# Reshaping a minibinder against a DUF6998 protein

Our target was a DUF6998 domain-containing protein from Hyphomicrobiales, or possibly one domain of it. The site lay toward its C-terminal end, across helices, strands and loops.

The target sequence: MRYKLPTEIRHLIHARNQLRARYERFGLKFTPDGNLVGDLGEAVAAELFDLQLVDQRGYKGIDAHTREAVPRSVQIKATGRGDNLIFTHTDAPADILIGLVLRYEQEEVEVVYNGPYDVGLFGFHTAWQGQRSQRVSRFRLWNANVKNDDRLQPTLPPLA

The starting binder: QSILKAQEKMVKLMKSSKDPDMQELGRYYEIAANADSTDKEQDEAEAKMKEIVKKNLNTPEYQKIKEFAEKNPRVSQFFPKTIEQEAQ

This is the structural model for those sequences.
Amino acid sequence: MRYKLPTEIRHLIHARNQLRARYERFGLKFTPDGNLVGDLGEAVAAELFDLQLVDQRGYKGIDAHTREAVPRSVQIKATGRGDNLIFTHTDAPADILIGLVLRYEQEEVEVVYNGPYDVGLFGFHTAWQGQRSQRVSRFRLWNANVKNDDRLQPTLPPLA
Amino acid sequence: QSILKAQEKMVKLMKSSKDPDMQELGRYYEIAANADSTDKEQDEAEAKMKEIVKKNLNTPEYQKIKEFAEKNPRVSQFFPKTIEQEAQ
Repeated sequence: MRYKLPTEIRHLIHARNQLRARYERFGLKFTPDGNLVGDLGEAVAAELFDLQLVDQRGYKGIDAHTREAVPRSVQIKATGRGDNLIFTHTDAPADILIGLVLRYEQEEVEVVYNGPYDVGLFGFHTAWQGQRSQRVSRFRLWNANVKNDDRLQPTLPPLA
Repeated sequence: QSILKAQEKMVKLMKSSKDPDMQELGRYYEIAANADSTDKEQDEAEAKMKEIVKKNLNTPEYQKIKEFAEKNPRVSQFFPKTIEQEAQ
């Protein structure tokens, strides 16, 4: 499921794409760094799924809550590379995972996973700590089998 | 928590089978699931799992493993559902 980036985010990414085109002969990529990628992911997911971002960020493993009568907790993970999502161990895992690929050249976002958070831990050791990665290609496959009741509903229709 | 324990029990069930194909399924499942495996190792293991599943789709030993996985819907989203879909 692909969506147009929100207006101001799209303008930022468009400007980045113009810089990359202008200086392409020098190999300059103007790749957004991890802090910016994280902020973009949270902002995009919050708009797309009508989420309340938490006031405190860090190592809690919860980035947002739904606005449902009984809120569900949400972790948001974004990548511009499109290869892996990174998990840091937390004692308070979210109910839902939203996995995003930021498609800079297309000025779009792809929702690669929308479903139960714990599926993303597939294959981790039961006593795992620190950070572990999980492939985006696996999330795309798993996403096809998520039950509709376990999904957040987007506020917009996807692009064709 | 419960998904990780359920996956561990499923591997033990596969490896404890007297059916050599189920023993191999367990071995490849561990490699494919392991986050420390390389992408190539995971891809090769998944290809082997698909071959074993296709050969054994209707056998009693595979069905026993499938029934165990289906008791945990989140486990079944990866296996058997994803692997069976790609084995077709």

The binder had 88 residues, so every residue numbered above 100 belongs to the target. All structures and binding effects were computed, not measured. Each candidate was built from, and compared with, the best design so far, called the parent.

## 1. A35N

The binder was altered by A35N, and its predicted grip tightened. The start had no reliable pose. Now N35, in a loop, paired backbones with G123, packed on F124 and hydrogen-bonded to the S133 backbone, a bond alanine's side chain cannot make. This became the parent.

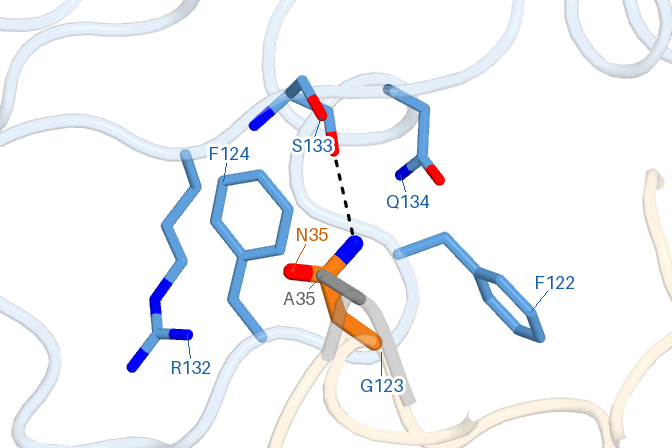
A35N near F122, G123, F124 and S133, with the old side chain gray, the new orange and target residues blue. In every panel, a dashed line is a polar contact in that particular model; the text follows the consensus of the predictions, so the two can differ.

## 2. R74K

R74K appeared inconsequential for predicted binding. Like arginine, lysine in helix 5 packed on P116, D118 and V119 and formed a salt bridge with D118, so either long, positive side chain seemed to serve. The parent stayed.

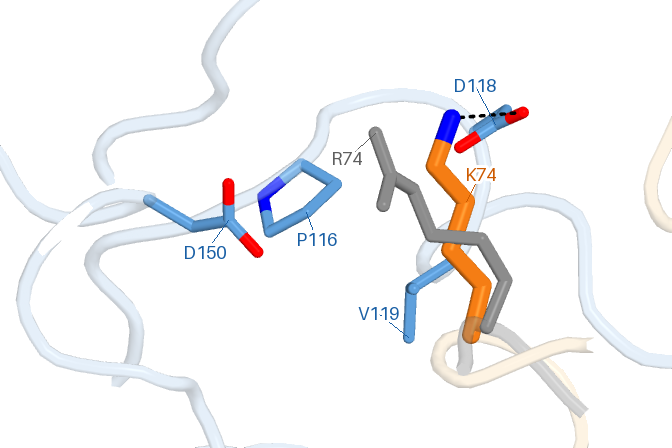
R74K beside P116, D118 and V119.

## 3. Q42K

Under Q42K, predicted affinity fell sharply. Q42, in helix 3, had hydrogen-bonded to R135; with lysine, no reliable pose emerged. Repulsion between two positive charges was a plausible cause. We kept glutamine.

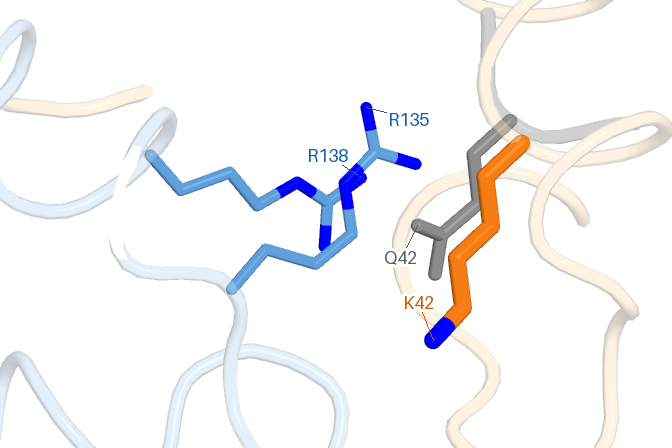
Q42K near R135 and R138.

## 4. Q42K and Q85E

Together, Q42K and Q85E compromised predicted affinity. Q85, in helix 6, had only grazed N145. Again the pose was uncertain, so contacts could not explain why the drop was smaller than with Q42K alone. Neither mutation was kept.

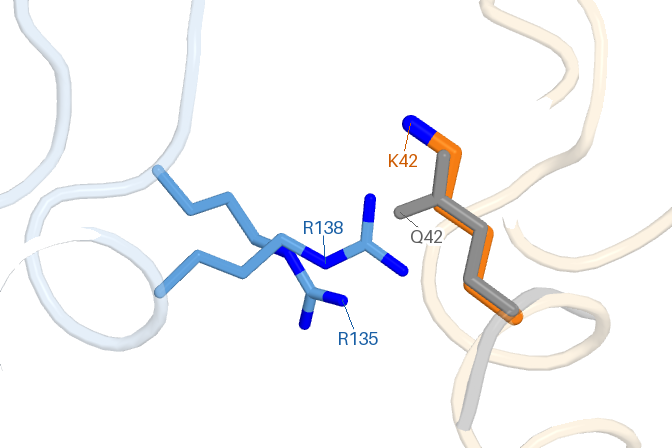
Q42K near R135 and R138, overlaid on the parent's pose.

## 5. F78I

The F78I variant, modelled with the target, was seemingly a much stronger binder. Phenylalanine in helix 5 had packed on F122 and W142; isoleucine also reached V119, suggesting that a smaller, branched side chain fitted this hydrophobic patch better. Q77 gained a hydrogen bond to Y113, while T82 lost one to N145. I78 was carried forward.

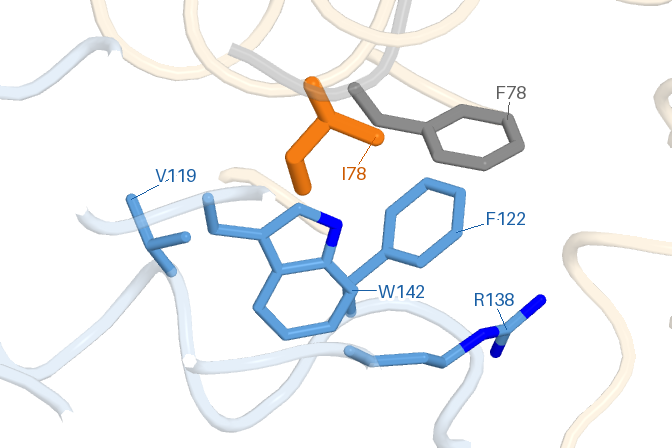
F78I among V119, F122 and W142.

## 6. Q85K

The Q85K variant looked neither better nor worse than the parent in prediction. Glutamine by now hydrogen-bonded to N145, and lysine, also a donor, did likewise. Q85 remained.

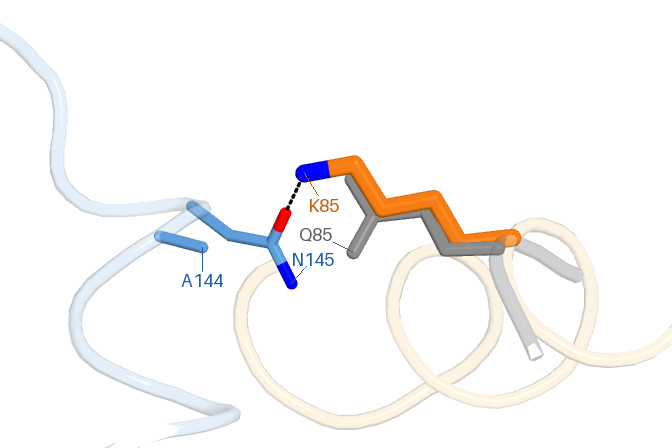
Q85K beside A144 and N145.

## 7. D43W

The binder was altered by D43W, and its predicted grip loosened greatly. Aspartate in helix 3 had formed a salt bridge with R135, whereas the bulky, uncharged tryptophan found no lasting contact. We discarded it.

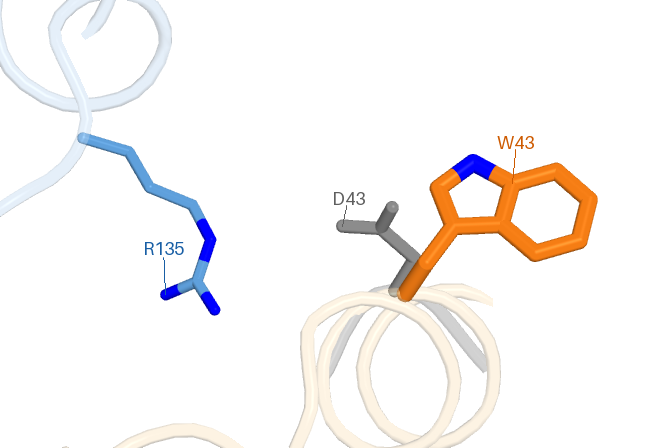
D43W near R135.

## 8. Q7E and E8D

Q7E with E8D appeared detrimental to predicted binding. In helix 1, Q7 had hydrogen-bonded to the backbones of G123 and F124; glutamate, lacking the amide donor, kept only the G123 bond. Either acid at position 8 just brushed T126. The N35–G123 and D36–H125 hydrogen bonds also disappeared. Neither mutation could be blamed separately, and both were dropped.

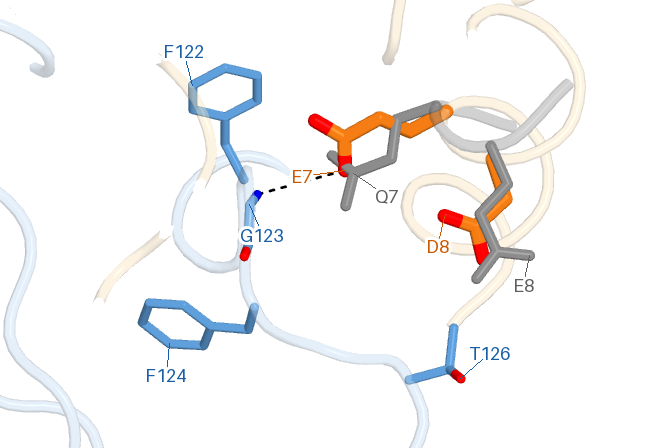
Q7E and E8D near F122, G123, F124 and T126.

## 9. Q77V

Under Q77V, predicted affinity rose. Glutamine in helix 5 had hydrogen-bonded to Y113, W142 and N145. Valine simply packed on W142, N145 and V146, and T82 regained its bond to N145. Compact nonpolar packing may have been worth more than polar bonds, which must compete with water. V77 joined the parent.

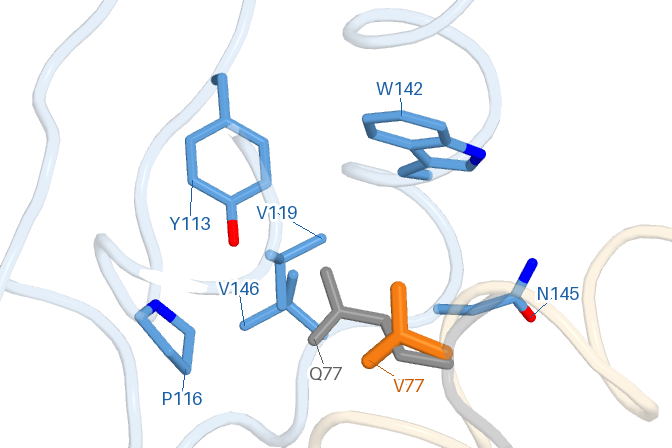
Q77V near Y113, W142, N145 and V146.

## 10. I78N and Q85L

The pair I78N and Q85L severely compromised predicted affinity. Asparagine brought a polar group against F122 and W142 and lost V119, while leucine could not hydrogen-bond to N145. Packing of V77 on V146 and T82 on W142 also vanished. Either mutation might have contributed, and neither was retained.

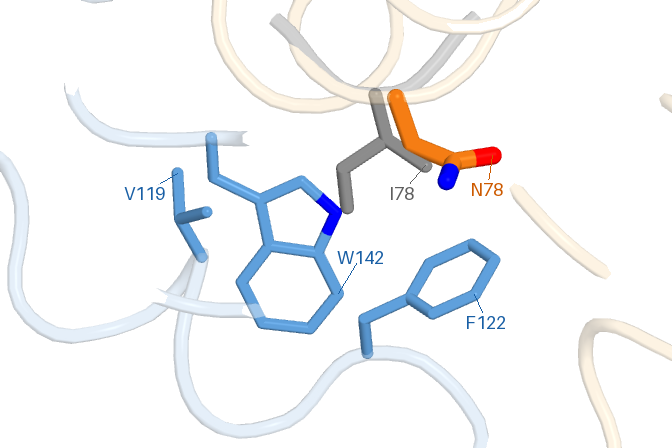
I78N among V119, F122 and W142.

## 11. D39R and R74W

The variant with D39R and R74W was seemingly a far weaker binder in the model. In helix 3, D39's salt bridge with R135 gave way to neighbouring positive charges. W74 lost the D118 salt bridge and packed on V119, W142 and N145. The pose shifted, pulling L4 off F124 and T126. The two effects were inseparable, and the parent stood.

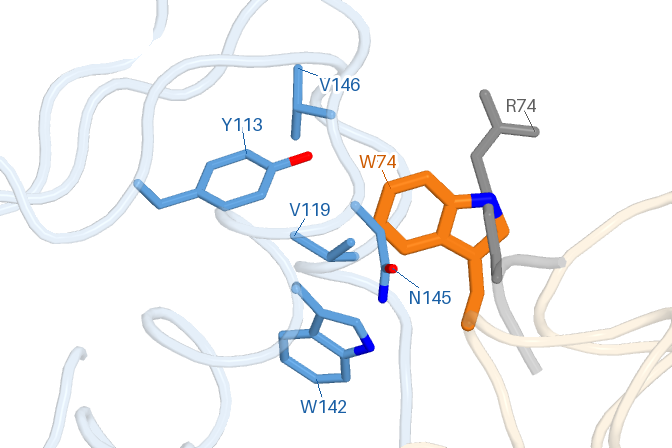
R74W near V119, W142 and N145, with the parent overlaid on the variant's pose.

## 12. A32L

The A32L variant looked like a better binder than the parent in prediction. Alanine in helix 2 had made a backbone hydrogen bond to R138; leucine instead packed on F122, plausibly covering more of its ring. Q7 left F122 and gained a bond to the F124 backbone, while Q42's bond to R135 lapsed. We kept L32.

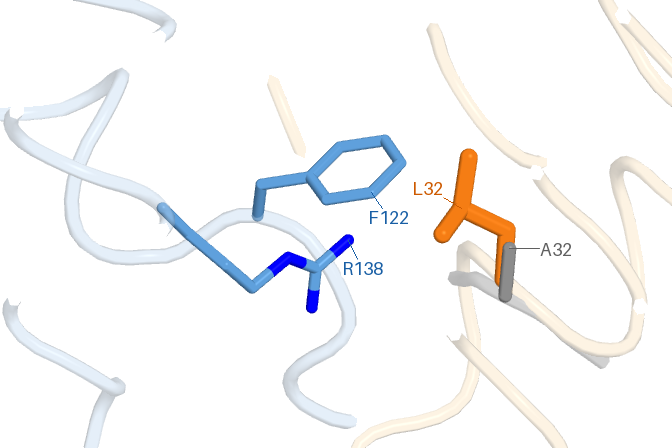
A32L beside F122 and R138.

## 13. A33W

The binder was altered by A33W, and its predicted grip slackened dramatically. Next along helix 2, alanine had packed on F122. Tryptophan lay on G123 instead, and Q7 and N35 lost contacts with the G123–F124 loop, suggesting too little room for it. Alanine stayed.

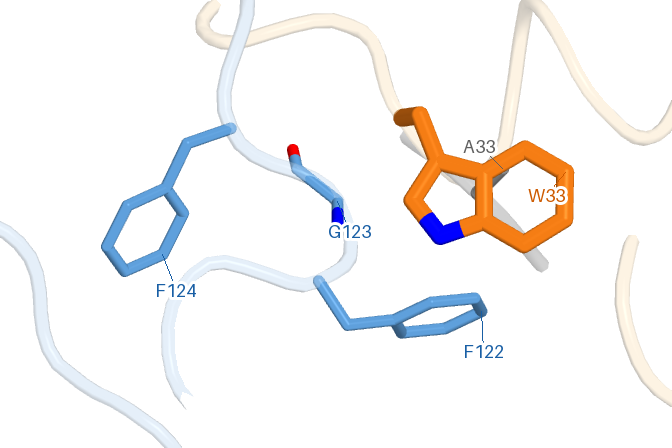
A33W near F122, G123 and F124.

## 14. N35A

The reversion N35A appeared detrimental to predicted binding. Alanine preserved the backbone pairing with G123 and the packing on F124, but lost the S133 hydrogen bond and packing on G123. That pointed to the asparagine side chain itself, which we retained.

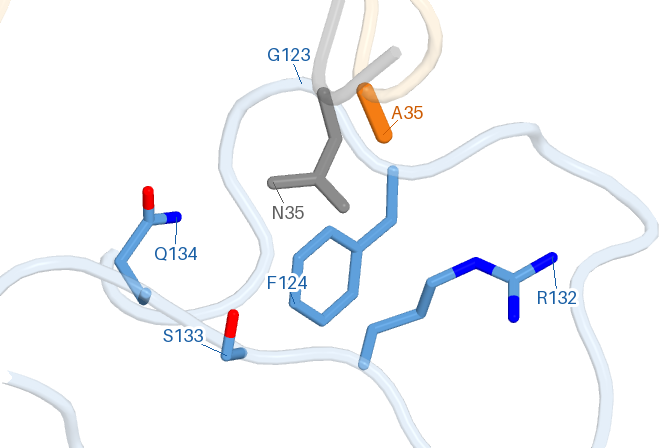
N35A near G123, F124 and S133.

## 15. D39E

Under D39E, predicted affinity moved downward. Glutamate still packed on R135 but no longer formed the salt bridge. The charge was unchanged, so the extra methylene probably misplaced the carboxylate. D39 remained.

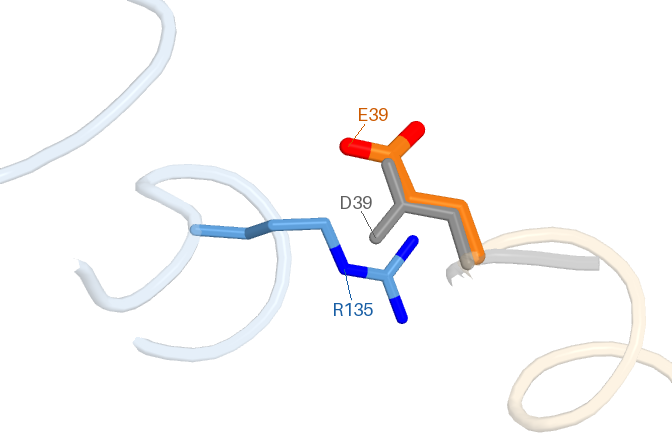
D39E beside R135.

## 16. N34Y

The N34Y mutation compromised predicted affinity. This loop asparagine had scarcely met G123. Tyrosine reached T126, but L4 left F124 and Q7 lost its bonds to the G123 and F124 backbones, as though the ring had displaced helix 1. We set it aside.

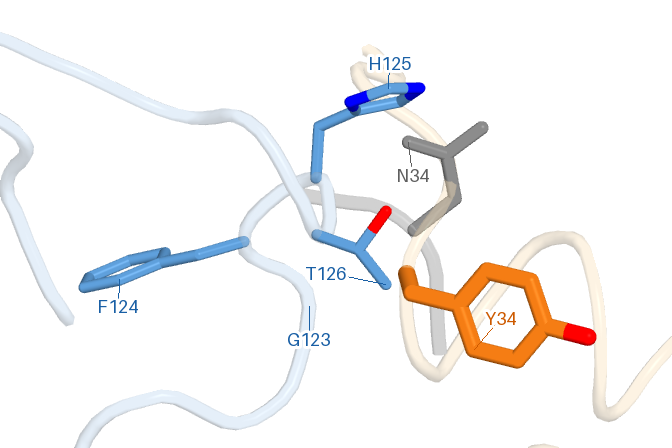
N34Y near G123, F124 and T126, with the parent overlaid on the variant's pose.

## 17. D43E

The D43E variant, modelled in the complex, was seemingly a weaker binder. Like tryptophan earlier, glutamate lost the R135 salt bridge and held no stable contact. Geometry apparently mattered as well as charge, and aspartate stayed.

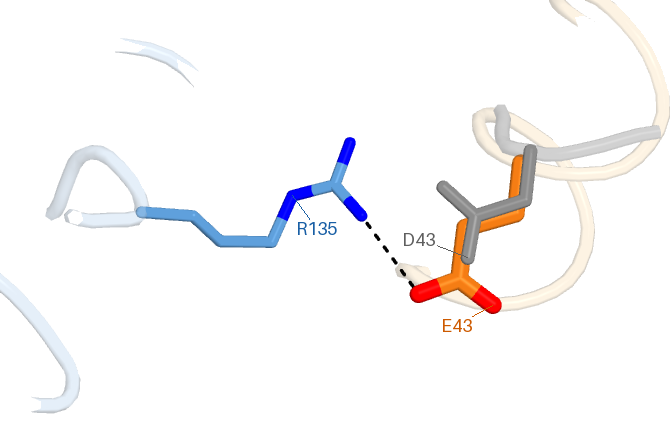
D43E near R135.

## 18. L13F and Y29F

The variant with L13F and Y29F looked better than the parent in prediction. Position 13, in helix 1, made no persistent target contact either way, and position 29, in helix 2, packed on F122 with or without its hydroxyl. Elsewhere, I3 gained packing on L121 and F122 and a backbone bond to D118, while R74 lost its D118 salt bridge and V77 left V146. The mutated residues' own contacts did not explain the gain. Both were kept.

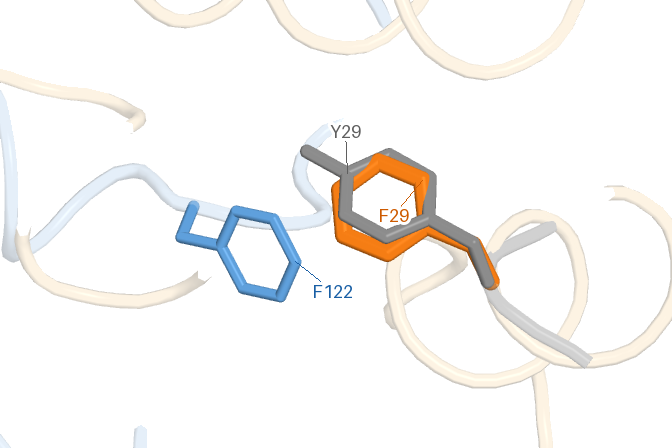
Y29F beside F122.

## What the target wanted

That last candidate was the best overall. Carrying L13F, Y29F, A32L, A35N, Q77V and F78I, it had a confidently modelled interface and was predicted to bind far better than the start.

The final binder: QSILKAQEKMVKFMKSSKDPDMQELGRYFEILANNDSTDKEQDEAEAKMKEIVKKNLNTPEYQKIKEFAEKNPRVSVIFPKTIEQEAQ

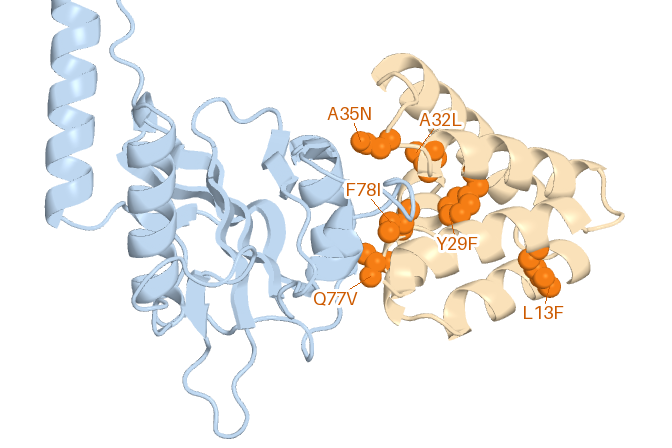
The final complex, with the target pale blue, the binder pale orange and side chains differing from the start as orange spheres.

The predictions favored nonpolar side chains of the appropriate size around the target's F122 and W142. The binder's I3, F29, L32, A33 and I78 gathered on F122, while the branched V77 and I78 covered W142. L4 packed on L121, F124 and T126.

Around that core, they favored well-placed polar groups: the amides of Q7 and N35 for the target backbone at G123, F124 and S133, and short aspartates at 39 and 43 for R135. D36 paired with R132, R74 finished paired with D150, and T82 and Q85 hydrogen-bonded to N145. Lysine had been tolerated at 74 and 85.

The predictions argued against positive charge near R135, against large rings at 33, 34 and 43, and against lengthening either aspartate facing R135 to glutamate.